Editing a minibinder against a bacterial HxlR-type protein

The target is a bacterial HTH hxlR-type domain-containing protein.

Target sequence: MRSTCPISQTLEILGDRWTLLIIRDLMFFGKSQYKELLSSPEKISTNILADRLKRLEQSGIIEKTSYQDNPPRYEYHLTQKGQGLRPLMREVTTWGMEHIENTEIPLDALNKETSKNEPPA

Starting binder: PSEKIERLVRRVERLLEKYPRTRRKVHRELEKDMSPETLRKIIFFLKIIEIIPEDKLDEIERELN

Predicted complex (target, then binder):
């Protein structure tokens, strides 16, 4: 443990290029399955995704449930602790939209969310 | 979906006055595709980031439906 600073301790869990993107996918993009998380626009590798999911589970931020036994397959969901990250994710997104020119509204990821439940126009 | 959608788009853009870069990005996406479906996705995104009061976004959504 490097220090007891809350920012420092949060970085031990979230402080890499992938973990907040996994949380984004679970929280905002309606993803739950390993194969869906692999299909992220940033093209996360299998090794990195597996490692980050394990760390998030060990930290109590996500949990997995089996939906198939042979072969075993899992869905991942944010816990109540993980849902507590929603204000952080909002602030990161807002800051990126206002201060980073290359950011865009993620319409492609939102297509999957809205088309599943969208009523006819 | 021409005049009604255009009016609702202008309302969304006016509500983004304090967030000029987000407003510009919203404008660009709606220039590409000014449809109810794209506007609903943009409203959903704006609800996620909570920079506009949700009741004002709900008013616009009700007019879409």
């Amino acid at each position: 443990m490097r220090s007891t600073c809350p920012i420092s301790q949060t970085l031990e869990i979230l402080g890499d290029r992938w973990t907040l993107l996994i949380i984004r996918d679970l929280m905002f993009f309606g993803k739950s399955q390993y194969k869906e998380l692999l299909s992220s626009p940033e093209k996360i590798s299998t090794n990195i995704l597996a490692d980050r999911l394990k760390r998030l589970e060990q930290s109590g931020i996500i949990e997995k449930t089996s939906y198939q036994d042979n072969p075993p397959r899992y869905e991942y969901h944010l816990t109540q602790k993980g849902q507590g990250l929603r204000p952080l994710m909002r602030e990161v997104t807002t800051w990126g939209m206002e201060h980073i020119e290359n950011t865009e509204i993620p319409l492609d990821a939102l297509n999957k969310e809205t088309s599943k439940n969208e009523p006819p126009a | 979906p021409s005049e009604k959608i255009e009016r609702l788009v202008r309302r969304v853009e006016r509500l983004l006055e304090k967030y000029p870069r987000t407003r510009r990005k919203v404008h660009r996406e709606l220039e590409k595709d000014m449809s109810p479906e794209t506007l609903r996705k943009i409203i959903f995104f704006l609800k996620i980031i909570e920079i506009i009061p949700e009741d004002k976004l709900d008013e616009i959504e009700r007019e879409l439906n």

Nothing here is measured in a lab: all structures and outcomes are computed predictions.

1. The starting binder is the first reference, the best design so far, and receives F44->L and I48->M. In its third helix, F44 lies against target L110 and E113, and I48 against target F28. The design ranks better and becomes the reference, carrying both edits forward. L44 keeps only target L110, while M48 stays on F28. Leucine and flexible methionine may fit these hydrophobic partners more comfortably, though neither edit can be credited alone.

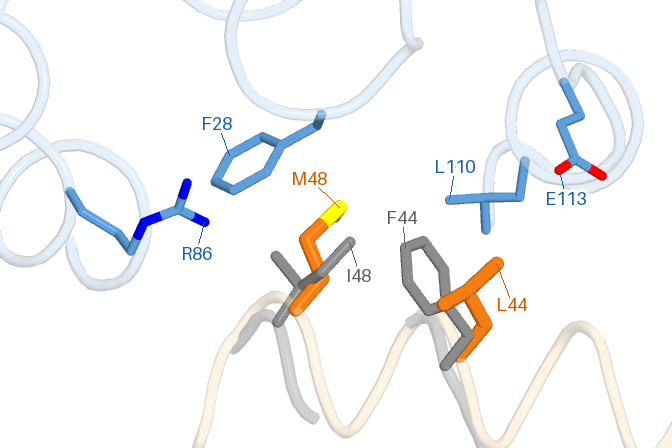
I48->M and F44->L near target F28, L110 and E113, with old side chains gray, new ones orange and target residues blue. The close-ups each come from a single predicted structure, whose polar contacts are dashed; some don't hold up in repeat predictions, and the text doesn't count them.

2. Y19->N shortens a binder loop residue resting on target T94 and E98. E29->Y replaces a second-helix glutamate that touches target L107 near the like-charged E104. This pair ranks far worse. Y29 meets target E104 and L107 and hydrogen-bonds to the I105 backbone, and binder R28 gains a salt bridge to E104. N19, however, only grazes target E98, so losing the loop's aromatic ring may outweigh those gains.

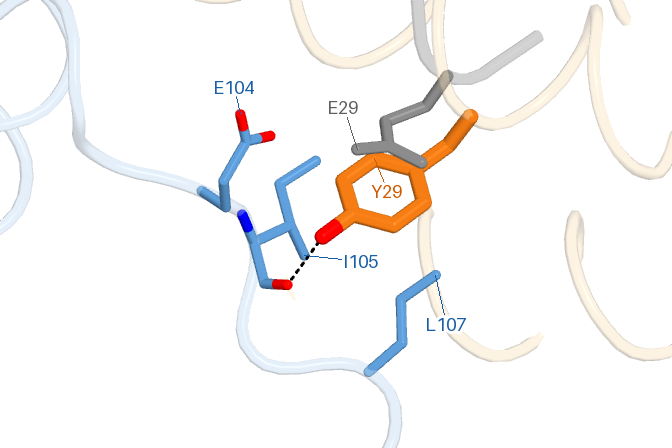
E29->Y beside target E104, I105 and L107.

3. The edits are P20->A, M48->W, I49->E and E50->K. Binder P20 brushes target E98, M48 touches F28, I49 touches T93, and E50 forms a salt bridge with R90. The result ranks far worse. W48 adds target L110, P119 and P120, but E49 shifts to T94, K50 faces the positive R90, and binder R21 loses its backbone hydrogen bond to target E98. Repulsion and a charge replacing a hydrophobic residue are plausible costs.

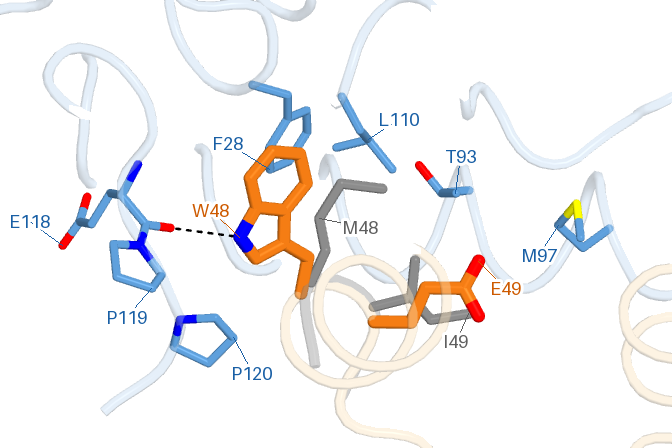
M48->W and I49->E with target F28, T93, L110, P119 and P120.

4. K25->R changes a second-helix lysine that lies along target M97 and T103, hydrogen-bonding to T103 and to the backbone of M97, I100 and T103. F45->E changes a third-helix ring nestled among target T93, M97, I105 and P106. Together they rank far worse. No reliable complex is predicted, so contacts cannot be read, but a carboxylate probably suits that largely nonpolar patch poorly.

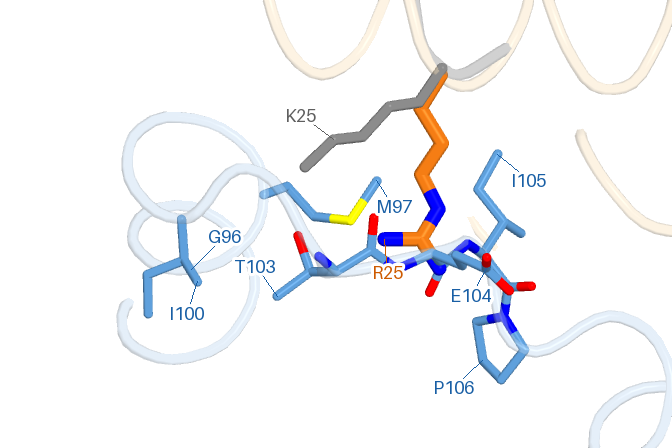
K25->R laid onto the reference's pose, near target M97, I100 and T103.

5. This design combines R24->K, K25->L, T38->I and E50->D. Binder R24 and E50 form salt bridges with target E101 and R90 respectively, K25 bonds to the target backbone, and T38 skims target L107. It ranks worse. D50 keeps its bridge, I38 settles on L107 and binder R21 gains bonds to the target backbone, but K24 loses steady contact. L25 touches target M97 and I105 without lysine's hydrogen bonds, a likely part of the cost.

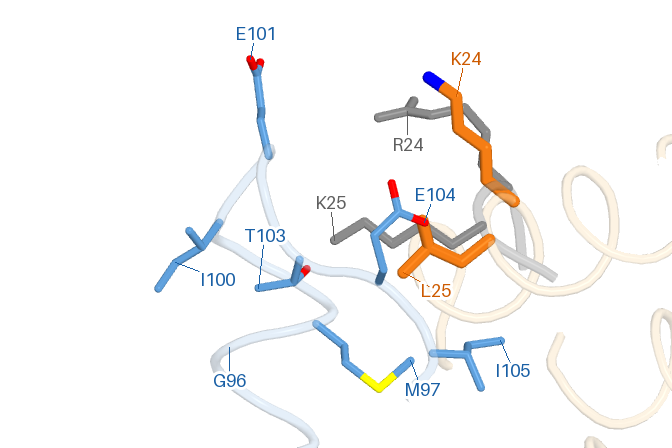
K25->L and R24->K near target M97, E101 and I105.

6. R21->Y, K41->Q, L44->M and E50->D come together. Binder R21 contacts target E98 and pairs with E101, K41 touches target L107 and N111, L44 touches L110, and E50 pairs with R90. The combination ranks far worse. Y21 still touches E98 but loses the backbone bond and the E101 bridge. Q41 hydrogen-bonds to N111 but leaves L107, M44 moves to target T114, and D50 forms no bridge here. Several small losses may add up.

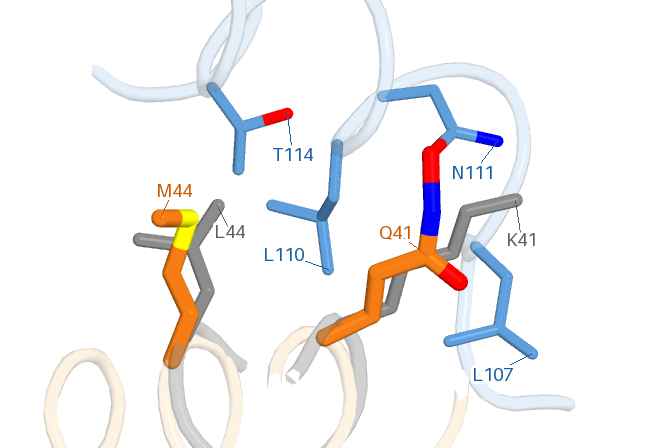
K41->Q and L44->M with target L107, L110, N111 and T114.

7. K25->M and V26->L alter the binder's backbone-bonding lysine and its neighbor on target I105, while M48->I and I49->H alter residues on target F28 and T93. The design ranks far worse. All the new side chains find contacts, but M25 cannot donate lysine's hydrogen bonds, and binder F45 and E50 no longer rest on target T93 and R90. The edits seem to disturb the fit beyond their own positions.

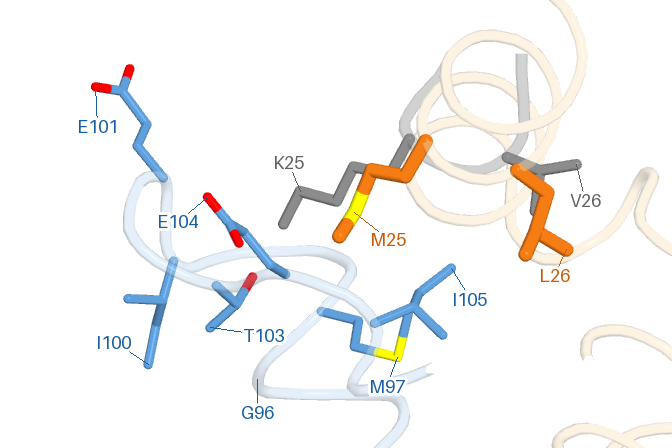
K25->M and V26->L beside target M97, E104 and I105.

8. Next come Y19->K, K41->T, F45->L and E50->W. Binder Y19 touches target T94 and E98, K41 touches L107 and N111, F45 covers the M97 and I105 patch, and E50 pairs with R90. These edits rank far worse, and the binder's placement becomes uncertain. Removing the original aromatic contacts along with a salt bridge may leave too little to hold it.

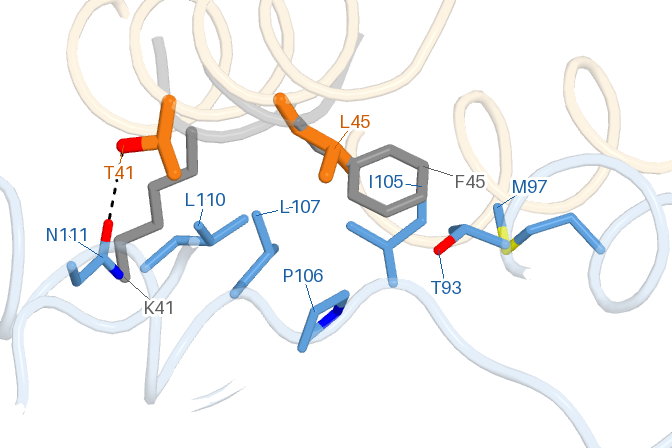
F45->L and K41->T with target M97, I105, L107 and N111.

9. The binder receives R21->N, V26->Q, K41->L and I42->W. Its R21 meets target E98 and E101, V26 meets I105, K41 meets L107 and N111, and I42 lightly brushes I105 and L107. The outcome is a far worse rank, with no dependable model of the complex. A polar glutamine and a bulky tryptophan might both be hard to accommodate beside target I105.

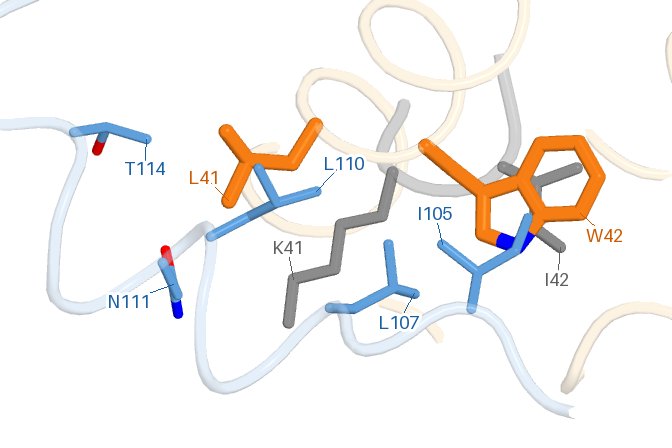
K41->L and I42->W near target I105, L107 and N111.

10. M48->I puts a branched side chain where the binder meets target F28, and E50->Y replaces the loop glutamate paired with target R90. This design ranks worse. I48 still reaches F28, whereas Y50 makes only glancing contact with R90. The missing salt bridge is the most visible explanation, although the shape change at binder position 48 may contribute.

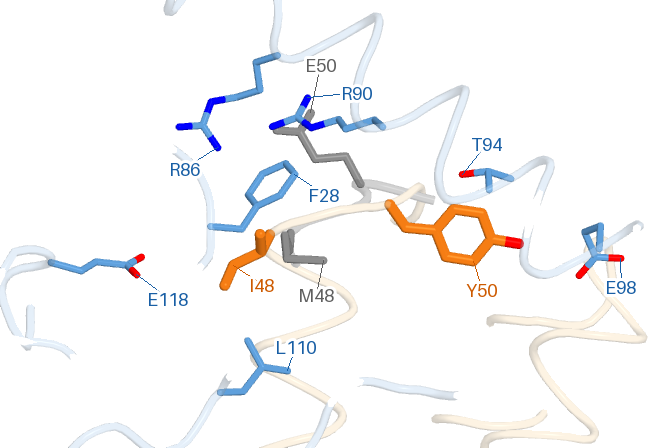
M48->I and E50->Y with target F28 and R90.

11. T22->W replaces a small second-helix residue that hydrogen-bonds to target E98 through both backbone and side chain. K41->L changes a residue lying on target L107 and N111. The pair ranks far worse. W22 touches target T94 and M97 without the E98 bonds, and L41 trades L107 for L110. Binder Y19, F45 and I51 each lose contact with part of the target, suggesting that the large ring pushes its neighbors away.

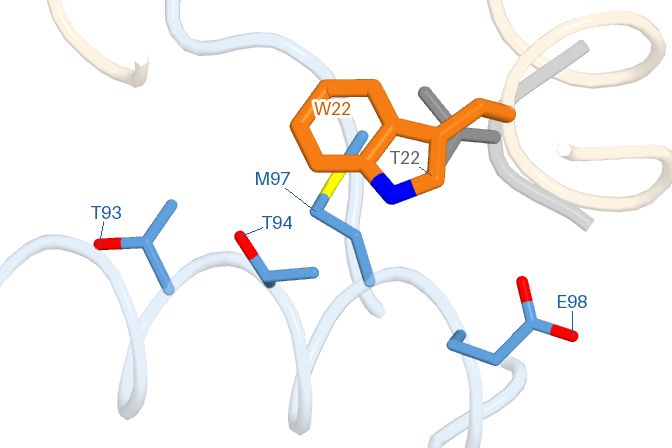
T22->W among target T93, T94, M97 and E98.

12. L44->G removes the binder side chain on target L110, and F45->L shrinks the one on target T93, M97, I105 and P106. Against the reference, this ranks far worse, and the prediction settles on no trustworthy arrangement. Both edits reduce hydrophobic surface, and glycine may also destabilize the binder's third helix.

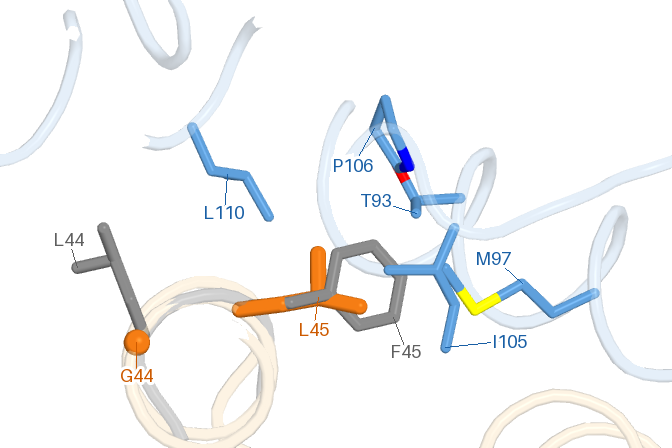
F45->L and L44->G near target M97, I105, P106 and L110.

13. The edits are E29->V, L44->Y, M48->E and I49->E, at binder positions touching target L107, L110, F28 and T93 respectively. The design ranks far worse. Those contacts all persist, while Y44 adds target E113 and T114, E48 forms a salt bridge with target R86, and E49 hydrogen-bonds to target T94. The contacts do not explain the drop. One possibility is the cost of stripping water from adjacent glutamates.

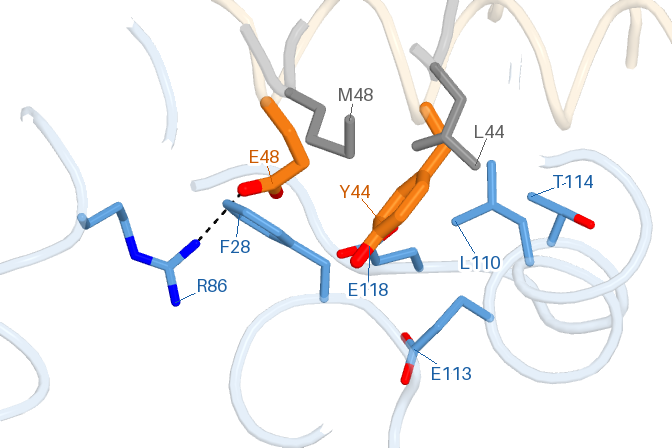
L44->Y and M48->E with target F28, R86, L110 and E113.

14. K25->D reverses the binder's charge beside the backbone of target M97, I100 and T103. With it come I42->L, L44->V and F45->V, where the binder skims target I105 and L107, touches L110 and covers the M97 patch, respectively. The set ranks far worse and yields no credible binding geometry. Aspartate would likely repel the backbone carbonyl oxygens that welcome lysine, and the valines offer less hydrophobic surface.

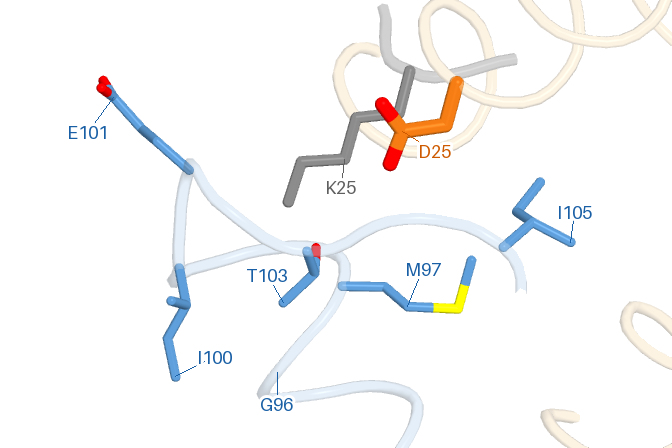
K25->D beside target M97, I100 and T103.

15. T22->L and K25->H change the binder's hydrogen-bond partners for target E98 and for target M97, I100 and T103. A far worse rank follows, with the binder's position unresolved. Leucine has no hydroxyl and histidine lacks lysine's reach, so the polar network probably fails. Keeping binder F45 is evidently not enough here.

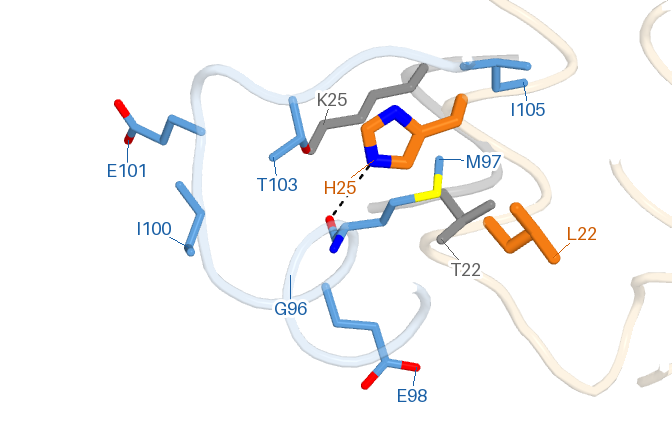
K25->H and T22->L near target M97, E98, I100 and T103.

16. This design carries Y19->H, K25->Y, F45->W and M48->W. Binder Y19 rests on target T94 and E98, K25 and F45 share target M97, and M48 meets target F28. It ranks far worse. Y25 hydrogen-bonds to target T103 and both tryptophans spread over more of the target, but H19 loses steady contact, and binder R21 and T22 lose their hydrogen bonds to E98. The added bulk may lever that end of the helix away.

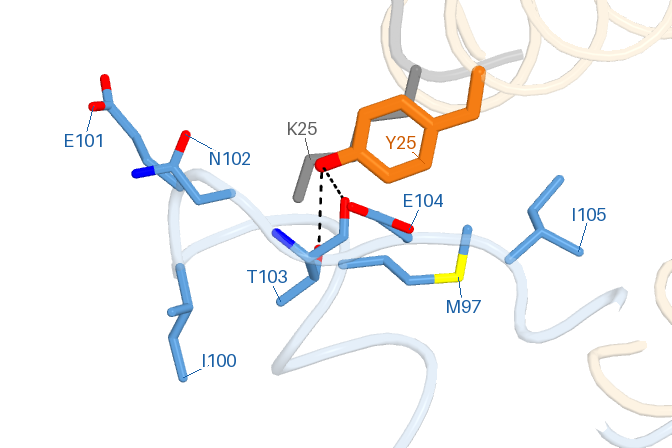
K25->Y with target M97, T103, E104 and I105.

17. M48->I, at the binder's contact with target F28, now accompanies E50->K, at its salt bridge with target R90. The result ranks worse. I48 keeps F28 and gains a backbone hydrogen bond to R90, while K50 places a positive charge beside that arginine. As in design 10, losing the acid is a likely cause, but the shared M48->I edit prevents a clean attribution.

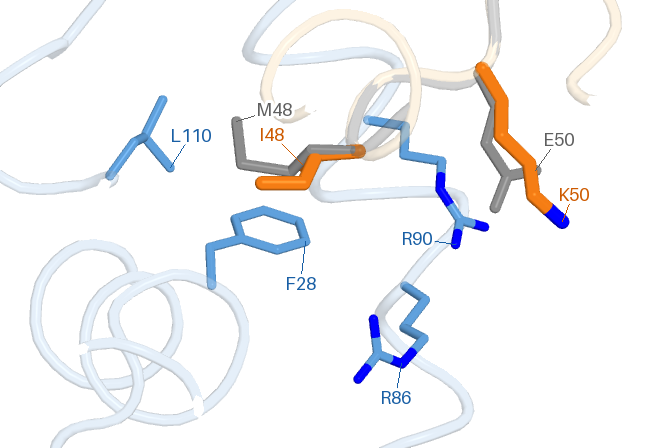
M48->I and E50->K near target F28, R86 and R90.

18. The binder takes R21->M, E29->T, E31->M and I51->V. Its R21 contacts target E98 and pairs with E101, E29 touches target L107 near E104, E31 has no lasting partner, and I51 touches target T94. This design ranks better, and all four edits pass into the new reference. M21 keeps the E98 contacts without the E101 bridge, T29 keeps L107, M31 stays off the interface, and V51 only brushes T94. Binder I42 now sits against target I105. Relief of repulsion from target E104 may help, though design 13 shows that removing this acid does not guarantee a gain.

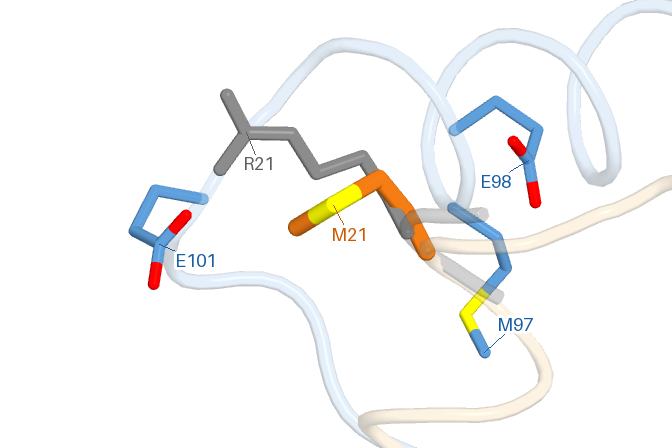
R21->M beside target M97, E98 and E101.

19. K41->L changes a binder residue now touching target L107 and L110, and F45->V changes the ring on target T93, M97, I105, P106 and L110. The design ranks far worse. L41 keeps its partners and adds target N111, but V45 no longer reaches T93 or M97, and binder I42 leaves I105. Valine appears too short to span the patch.

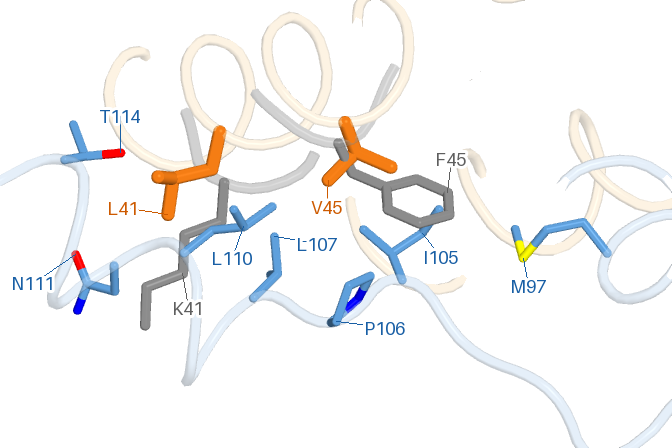
F45->V and K41->L with target M97, I105, P106, L107 and L110.

Design 18 is the best overall and ranks far better than the start, with a confidently predicted interface. It carries R21->M, E29->T, E31->M, F44->L, I48->M and I51->V.

Final binder: PSEKIERLVRRVERLLEKYPMTRRKVHRTLMKDMSPETLRKIILFLKMIEVIPEDKLDEIERELN

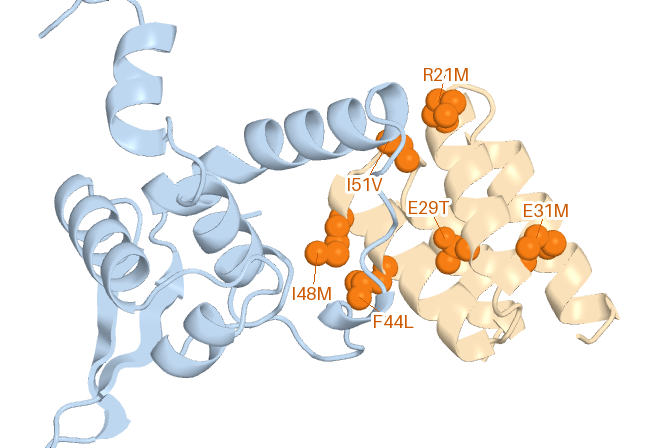
The final complex, with the target pale blue, the binder pale orange and side chains that differ from the start as orange spheres.

The predictions favor a binder with a well-fitted hydrophobic center. Phenylalanine at binder position 45 spans target T93, M97, I105, P106 and L110. Around it, binder V26 and I42 meet target I105, T29, T38 and K41 meet L107, L44 meets L110, M48 meets F28, and I49 meets T93. Medium-sized nonpolar side chains appear to suit binder positions 44, 48 and 49.

They also favor specific polar partners: lysine at binder position 25 for the target backbone around M97 and I100, threonine at 22 for target E98, and glutamate at 50 for target R90. Tyrosine at binder position 19 covers target T94 and E98, while 21 and 29 can be uncharged.

The predictions disfavor designs that shrink binder F45, replace K25 or T22, put acids at 45, 48 or 49, or remove the acid at 50. Large rings at the interface often add contacts in designs that still rank far worse. Because every design combines edits, these preferences are inferences from recurring patterns.